Nanobody mutations against an Actinomycetota acyl carrier protein

Target, acyl carrier protein from Actinomycetota (possibly one domain): MSDINLTDSTTVLATLTEVIEEIAGPRSVAITREAAFDADLGLDSLTMVEIIVVAEERFDIKIPDSAFAEMTTVGEAVDFITESVKAAKASA

Starting nanobody, numbered sequentially rather than by an antibody scheme: QVQLQESGGGSVQPGGSLTLSCAASGYTPDIIMIGWFRQAPGKENEGVAAILPRKDLITYADSVKGRFTISRDNAKDTVYLRMNSLKPEDTAIYYCASRVFIRRSRRVYSYWGQGTQVTVSS

Here is the predicted structure of the unmutated complex.
């Protein structure tokens, strides 16, 4: 059984990177915490919604539209996801 | 596994209307997204409109808002794109696409139709 630590932000970044590439294909620039979804990664709003829905399934969390609207960079998404995964596990 | 078949493309004058249909067949248990993408000559593929059932959400590209409407007939496994007020800039090959999440593998699989041409010119 896989024992991936989804409360670790480095693991979250790697997993989110996989999701981005599954949905949008390989990016021409590195997917780092500092990368902007639109400006650096070229992801449009429809693609971003798709990525968020898949991330919710992959991480087994909910990402409210209000939180998503505030996310400009990969790092912001990683931080939100990391905290959401921690909160979900604490409630289980 | 999932097969998508588009229809309804054609040529219209600016300001005209078309409705595209996308019939889905095959097994589709956990649809993340079903929608429409387009590719104009020499340009990258762009999302046009999508239904995301898990979020109870319909989304549109900014360039088509107010002009295009996506809908789904679940009884017939068919998704429609009604396109009004068409502009020359809407000329493209339109693709139906579906993304499915498979929980066992924890992977997303994407299925694409063959495309249908929409041409808007006077």
């Amino acid at each position: 059984m896989s024992d991936i630590n989804l409360t670790d932000s480095t693991t979250v970044l790697a997993t989110l990177t996989e999701v981005i590439e599954e949905i949008a294909g390989p990016r021409s620039v590195a997917i780092t915490r500092e990368a902007a979804f639109d400006a650096d990664l070229g992801l449009d709003s429809l693609t971003m919604v798709e990525i968020i829905v898949v991330a919710e399934e992959r991480f087994d969390i909910k990402i409210p539209d209000s939180a998503f609207a505030e996310m400009t960079t990969v790092g912001e998404a990683v931080d939100f996801i990391t905290e959401s995964v921690k909160a979900a596990k604490a409630s289980a | 596994q999932v097969q998508l078949q588009e229809s309804g493309g054609g040529s219209v004058q600016p300001g005209g209307s078309l409705t595209l249909s996308c019939a889905a067949s095959g097994y589709t248990p956990d649809i993340i997204m079903i929608g429409w993408f387009r590719q104009a000559p020499g340009k990258e593929n762009e999302g046009v409109a999508a239904i995301l059932p898990r979020k109870d959400l319909i989304t549109y590209a900014d360039s088509v808002k107010g002009r295009f409407t996506i809908s789904r007939d679940n009884a017939k496994d068919t998704v429609y794109l009604r396109m009004n007020s068409l502009k020359p800039e809407d000329t493209a090959i339109y693709y139906c696409a579906s993304r499915v999440f498979i929980r066992r593998s924890r992977r997303v699989y994407s299925y694409w139709g063959q495309g249908t041409q929409v041409t808007v010119s006077s």

All structures and effects here came from comparing predicted complexes, and none was measured.

Round 1 introduced p.Arg54Tyr and p.Leu57Ala into CDR2, a pair computed to be unfavorable. Binder Arg54 had formed a salt bridge with target Glu57, while binder Leu57 only grazed target Val49. The variant could not be placed reliably. Losing the charge pair was a plausible cause, though the shortened leucine may also have mattered. The starting design remained the baseline.

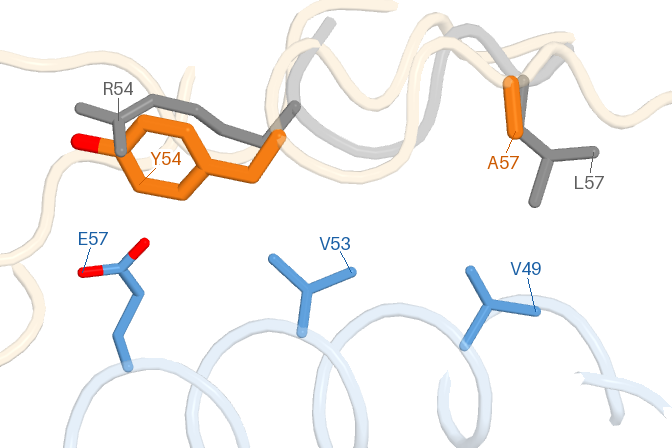
Mutations p.Arg54Tyr and p.Leu57Ala near target Val49, Val53 and Glu57, with old side chains gray, new ones orange and target residues blue. The close-ups each come from a single predicted structure, whose polar contacts are dashed; the text goes by what most predictions agree on, which may be fewer bonds.

In round 2, the CDR3 mutations p.Arg99Met and p.Arg107Asn were computed to be unfavorable. Binder Arg99 had lain against target Ile23 and Glu50, hydrogen bonding to the backbone of the former and forming a salt bridge with the latter. Binder Arg107 only brushed target Glu22 and Arg58. Methionine offers length without arginine's charge or hydrogen bond donors, which may explain why no dependable complex emerged.

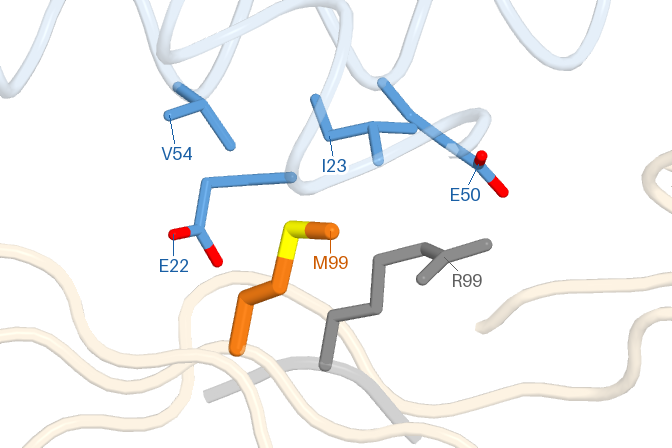
Mutation p.Arg99Met with target Glu22, Ile23, Glu50 and Val54.

Round 3 combined p.Arg54Tyr with p.Arg99His, and the computed effect was unfavorable. These binder arginines had paired with target Glu57 and Glu50, respectively. Tyrosine is neutral and histidine is short and mostly uncharged, so neither was likely to replace a salt bridge. The binding mode became uncertain, and the baseline stood.

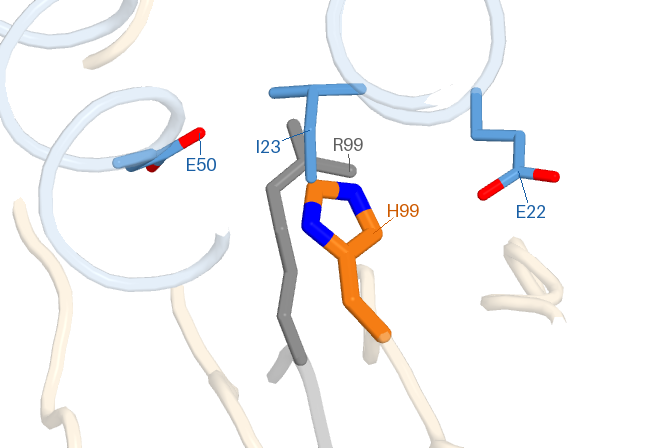
Mutation p.Arg99His with target Glu22, Ile23 and Glu50.

For round 4, p.Met33Tyr in CDR1 and p.Arg106Glu in CDR3 were together computed to be unfavorable. Binder Met33 had rested on target Glu50, and binder Arg106 had contacted target Arg58, including through backbone hydrogen bonds. No reliable arrangement was found. A rigid ring may have fitted poorly in place of methionine, or the added negative charge may have been unwelcome on this acidic target.

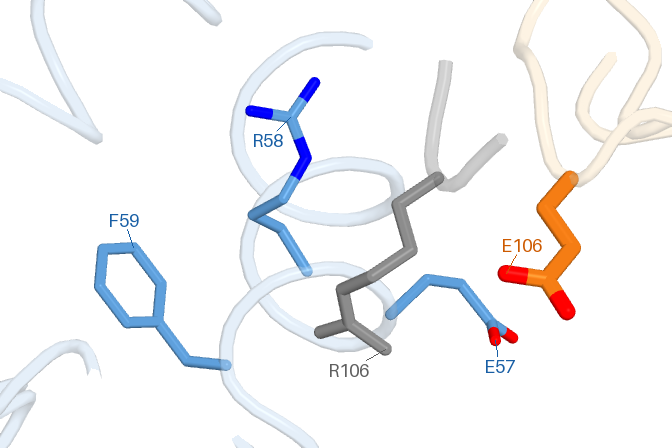
Mutation p.Arg106Glu, laid onto the earlier design's pose, with target Glu57, Arg58 and Phe59.

Round 5 brought p.Leu52Phe in CDR2 and p.Phe101Ile in CDR3, which were computed to be favorable. Binder Leu52 had touched target Val49 and Val53, whereas phenylalanine lay against Val49 and Glu50. Its broad ring may have covered this stretch of helix better. Binder position 101 contacted target Glu57 with either side chain. Both mutations entered the new baseline, their separate contributions still unresolved.

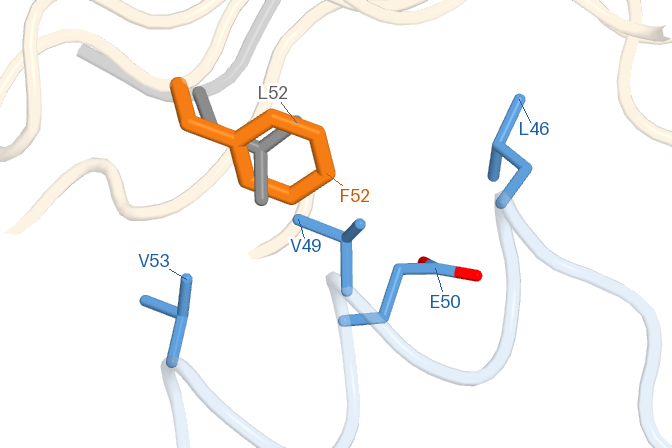
Mutation p.Leu52Phe with target Leu46, Val49, Glu50 and Val53.

The CDR3 mutation p.Val108Ile, in round 6, was computed to be roughly neutral. Isoleucine kept valine's contacts with target Ile23 and Val54 and also reached Glu22, while binder Arg106 gained a hydrogen bond to the backbone of target Glu57. The site apparently had room for another carbon, but the added contacts brought no clear benefit, and valine stayed.

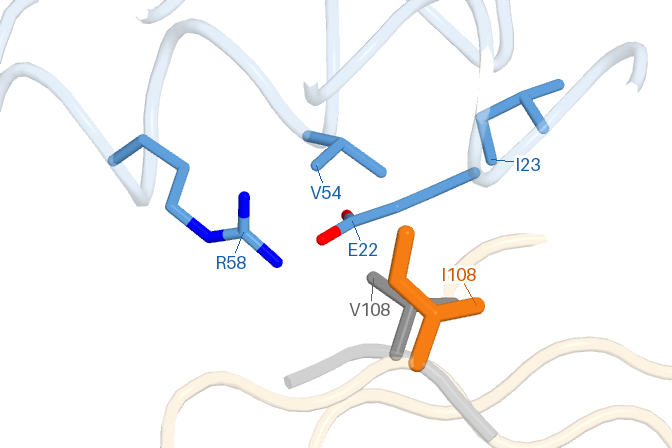
Mutation p.Val108Ile with target Glu22, Ile23, Val54 and Arg58.

Round 7 paired p.Phe52Leu with p.Leu57Ser and was computed to be unfavorable. Leucine at binder position 52 held on to target Val49 but lost Glu50. Binder Leu57 had also leaned on Val49, and the small, polar serine made no lasting contact. Both mutations reduced the nonpolar surface around that valine, a likely reason for the decline, and neither was kept.

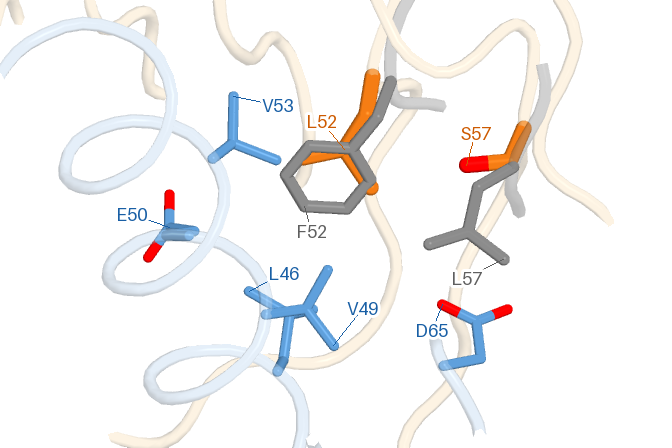
Mutations p.Phe52Leu and p.Leu57Ser with target Leu46, Val49, Glu50, Val53 and Asp65.

In round 8, p.Ser105His in CDR3 made little computed difference. Neither serine nor histidine engaged the target consistently, suggesting that this position lay outside the interface. Neighboring binder Arg106 lost a backbone hydrogen bond to target Arg58 at no evident cost. The baseline was unchanged.

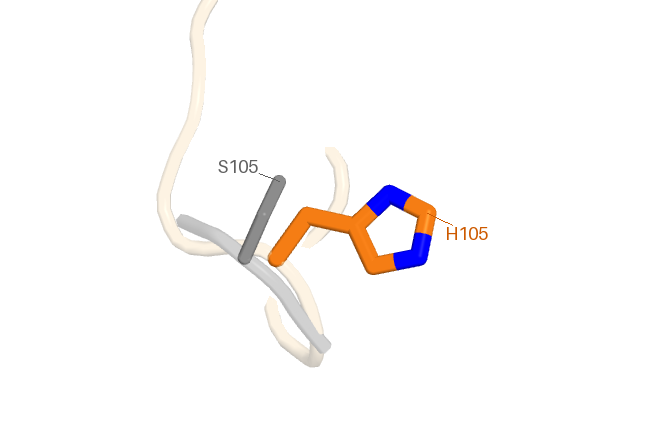
Mutation p.Ser105His, with no target residue close enough to be drawn.

Round 9 restored the original residue with p.Ile101Phe, a reversal computed to be about neutral. Either side chain rested against target Glu57, and the baseline kept isoleucine. Because this variant differed from the starting design only by binder Phe52, it pointed to p.Leu52Phe as the source of the gain in round 5.

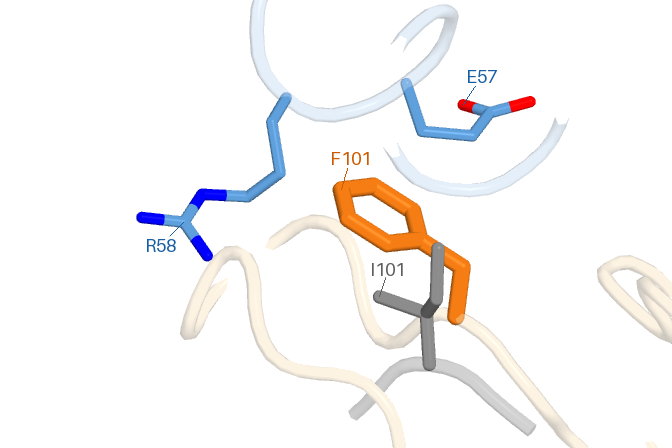
Mutation p.Ile101Phe with target Glu57 and Arg58.

Round 10 tested p.Phe52Met with p.Val108Phe, and the result was computed to be strongly unfavorable. Binder Phe52 had covered target Val49 and Glu50, and binder Val108 had sat against target Ile23 and Val54. The variant had no trustworthy placement. Flexible methionine may have been a poor substitute for a flat ring, and phenylalanine may have overfilled a site that accepted valine and isoleucine.

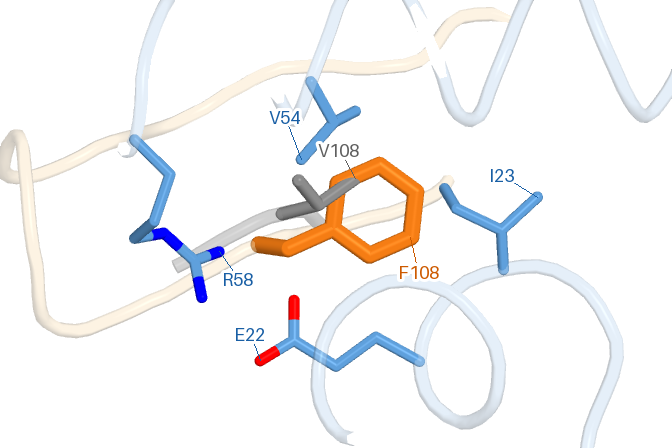
Mutation p.Val108Phe, laid onto the earlier design's pose, with target Glu22, Ile23, Val54 and Arg58.

With p.Phe52Tyr and p.Arg107Gly, round 11 produced a change computed to be highly unfavorable. The docking became uncertain, so the new contacts could not be read. Tyrosine added a hydroxyl to the ring that had lain on target Val49 and Glu50, possibly where it could not be accommodated. Binder Arg107 had scarcely met target Arg58, but glycine removed a positive charge and could have loosened CDR3.

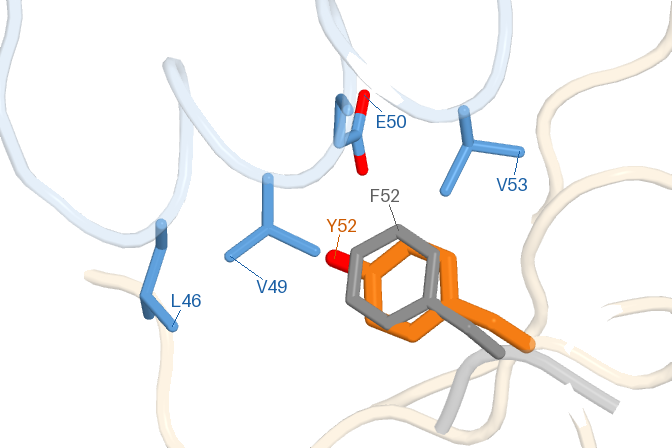
Mutation p.Phe52Tyr with target Leu46, Val49, Glu50 and Val53.

In round 12, the CDR2 mutations p.Ala50Phe and p.Phe52Asn were computed to be very unfavorable. Binder Ala50 had fitted against target Leu46, where a ring might well collide. Asparagine put a small polar group in place of the phenylalanine covering target Val49 and Glu50. Either could account for the lack of a credible complex, and the round 5 baseline held.

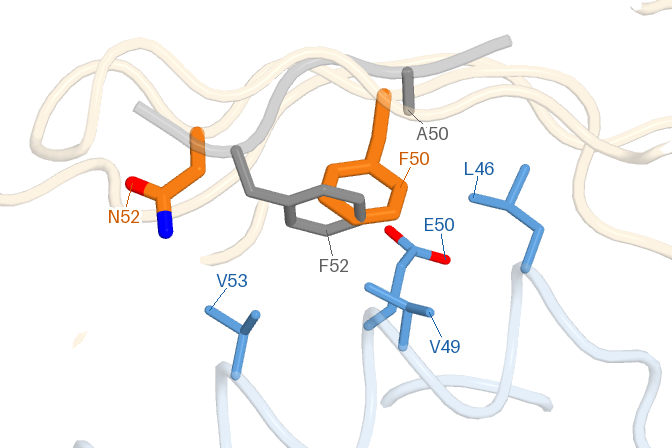
Mutations p.Phe52Asn and p.Ala50Phe with target Leu46, Val49, Glu50 and Val53.

Round 13 made the single mutation p.Thr59Pro in CDR2, which was computed to be favorable. Threonine had only skimmed target Leu46 and Val49, while proline settled against both. Binder Leu57 also reached target Phe68, although binder Arg106 lost a backbone hydrogen bond to target Arg58. Proline's compact nonpolar ring probably suited this hydrophobic patch, and its constrained backbone may have helped position nearby residues. It joined the baseline.

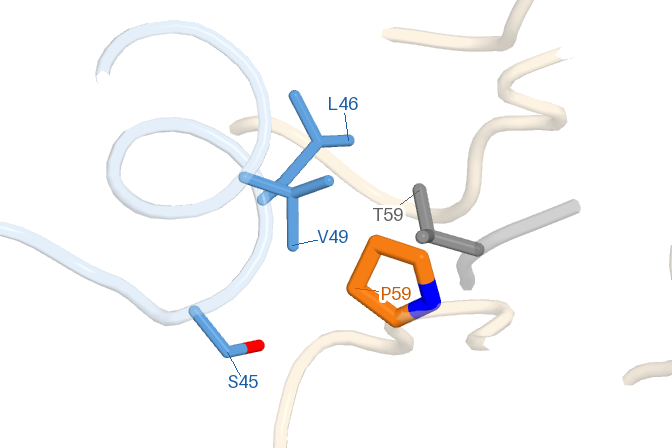
Mutation p.Thr59Pro with target Ser45, Leu46 and Val49.

The CDR2 pair in round 14, p.Lys55His and p.Asp56His, was computed to be unfavorable. Binder Lys55 had formed salt bridges with target Glu56 and Asp65 and a hydrogen bond to the backbone of target Ile63. Histidine retained contact with target Val53 and hydrogen bonded to Glu56, but lost those longer-reaching interactions. Replacing binder Asp56 removed a like charge near target Asp65, yet any relief seemed to be outweighed. Binder Leu57 also left target Phe68, and the pair was dropped.

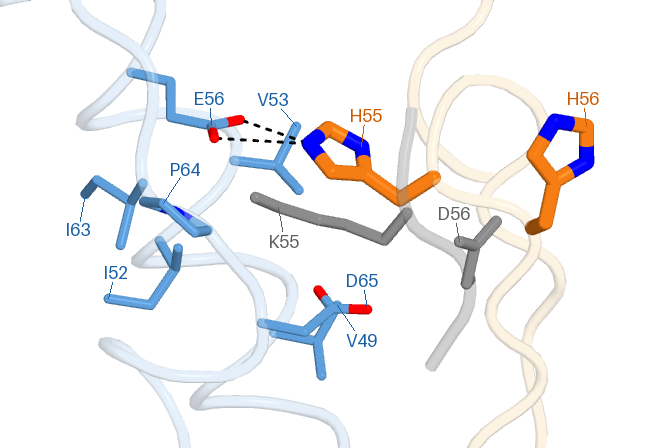
Mutations p.Lys55His and p.Asp56His with target Val53, Glu56, Ile63 and Asp65.

Round 15 combined p.Asp56Thr and p.Pro59Leu, with an unfavorable computed outcome. Threonine removed the like charge near target Asp65 but made no stable contact. Leucine at binder position 59 touched target Val49 and no longer Leu46. Elsewhere, binder Leu57 lost target Phe68 and binder Ile101 lost target Val54. This suggested that proline's shape mattered beyond its hydrophobicity, though the mutations were not separated. The baseline kept Asp56 and Pro59.

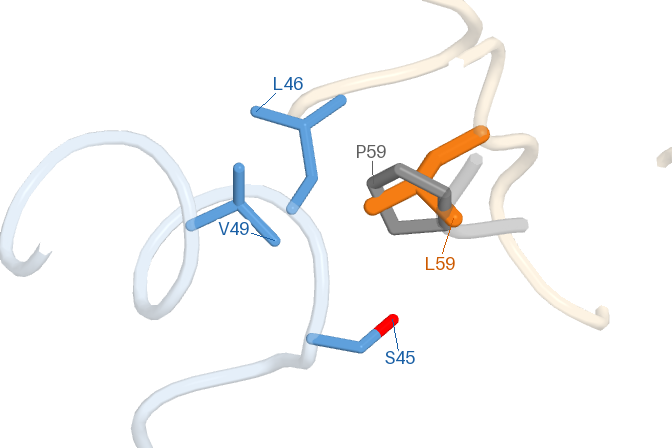
Mutation p.Pro59Leu with target Ser45, Leu46 and Val49.

In round 16, p.Ile101Phe and p.Arg106Val were computed to be favorable. Binder Arg106 had hydrogen bonded to the backbone of target Arg58 while bringing like charges close together. Valine instead nestled against target Glu18, Val19 and Arg58. Binder Phe101 added target Val53 to its contacts with Val54 and Glu57. Binder Arg107 gained a salt bridge with target Glu22, and binder Ile32 in CDR1 reached target Val54, while binder Arg99 and Val108 lost their packing against target Ile23 and Val54, respectively. Since p.Ile101Phe had been neutral on an earlier baseline, valine was the likelier contributor, perhaps by replacing repulsion with nonpolar contact. Both mutations were carried forward.

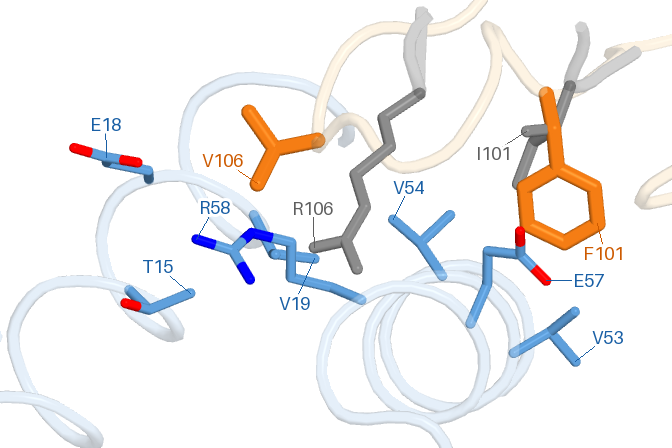
Mutations p.Arg106Val and p.Ile101Phe, with the old binder laid onto the new pose, near target Glu18, Val19, Val53, Val54, Glu57 and Arg58.

Round 17 introduced p.Phe52Ile and p.Phe101Tyr, computed to be markedly unfavorable. Binder Ile52 kept target Val49 but lost Glu50, and binder Tyr101 kept target Val54 and Glu57 but lost Val53. Binder Leu57 came away from target Phe68, and binder Pro59 from target Ser45 and Val49. A new salt bridge from binder Arg103 to target Glu57 and renewed contact between binder Val108 and target Val54 did not compensate. The pattern suggested looser CDR2 packing, though either mutation could have caused it.

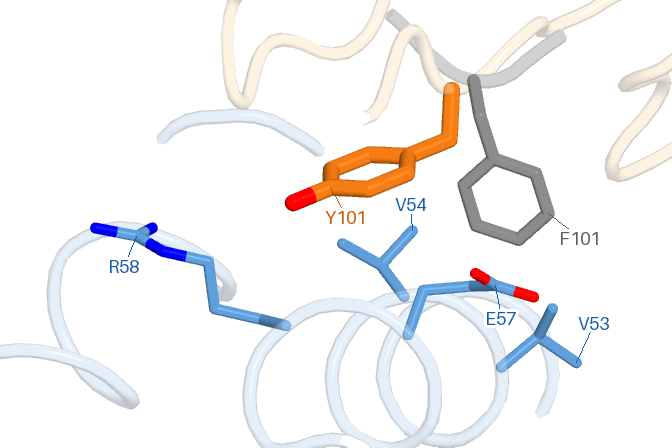
Mutation p.Phe101Tyr with target Val53, Val54, Glu57 and Arg58.

The round 16 baseline was the best design overall, carrying p.Leu52Phe, p.Thr59Pro and p.Arg106Val, with Phe101 restored. It was computed to be far more favorable than the start, and its interface was predicted with moderate confidence.

Final nanobody: QVQLQESGGGSVQPGGSLTLSCAASGYTPDIIMIGWFRQAPGKENEGVAAIFPRKDLIPYADSVKGRFTISRDNAKDTVYLRMNSLKPEDTAIYYCASRVFIRRSVRVYSYWGQGTQVTVSS

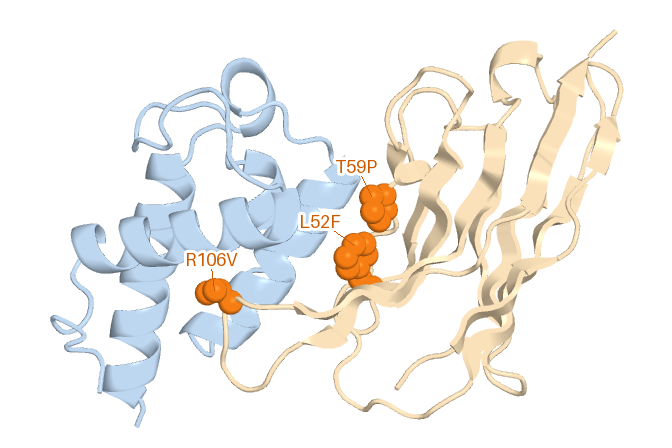
The final complex, with the target pale blue, the binder pale orange and side chains that differ from the start as orange spheres.

The predictions favored nonpolar coverage of the target's helical face, bordered by positive charges. Around target Leu46, Val49 and Glu50, they preferred phenylalanine at binder position 52 and proline at 59, supported by Met33, framework Phe37, a small Ala50 and Leu57, which extended to target Phe68. Binder Ile32 and Phe101 covered target Val53 and Val54. Compact aliphatic residues suited binder position 106, against target Glu18, Val19 and Arg58, and position 108, against target Ile23. Long basic side chains met the target's acids: binder Arg54 with Glu57, Lys55 with Glu56 and Asp65, Arg99 with Glu50, and Arg107 with Glu22.

The predictions argued against removing those basic residues, replacing binder Phe52 or Pro59, shrinking Leu57, placing a charge at 106, adding a hydroxyl to Phe101, or putting rings at binder positions 33, 50 or 108. These cautions came from paired mutations, so each remained an inference about its individual position.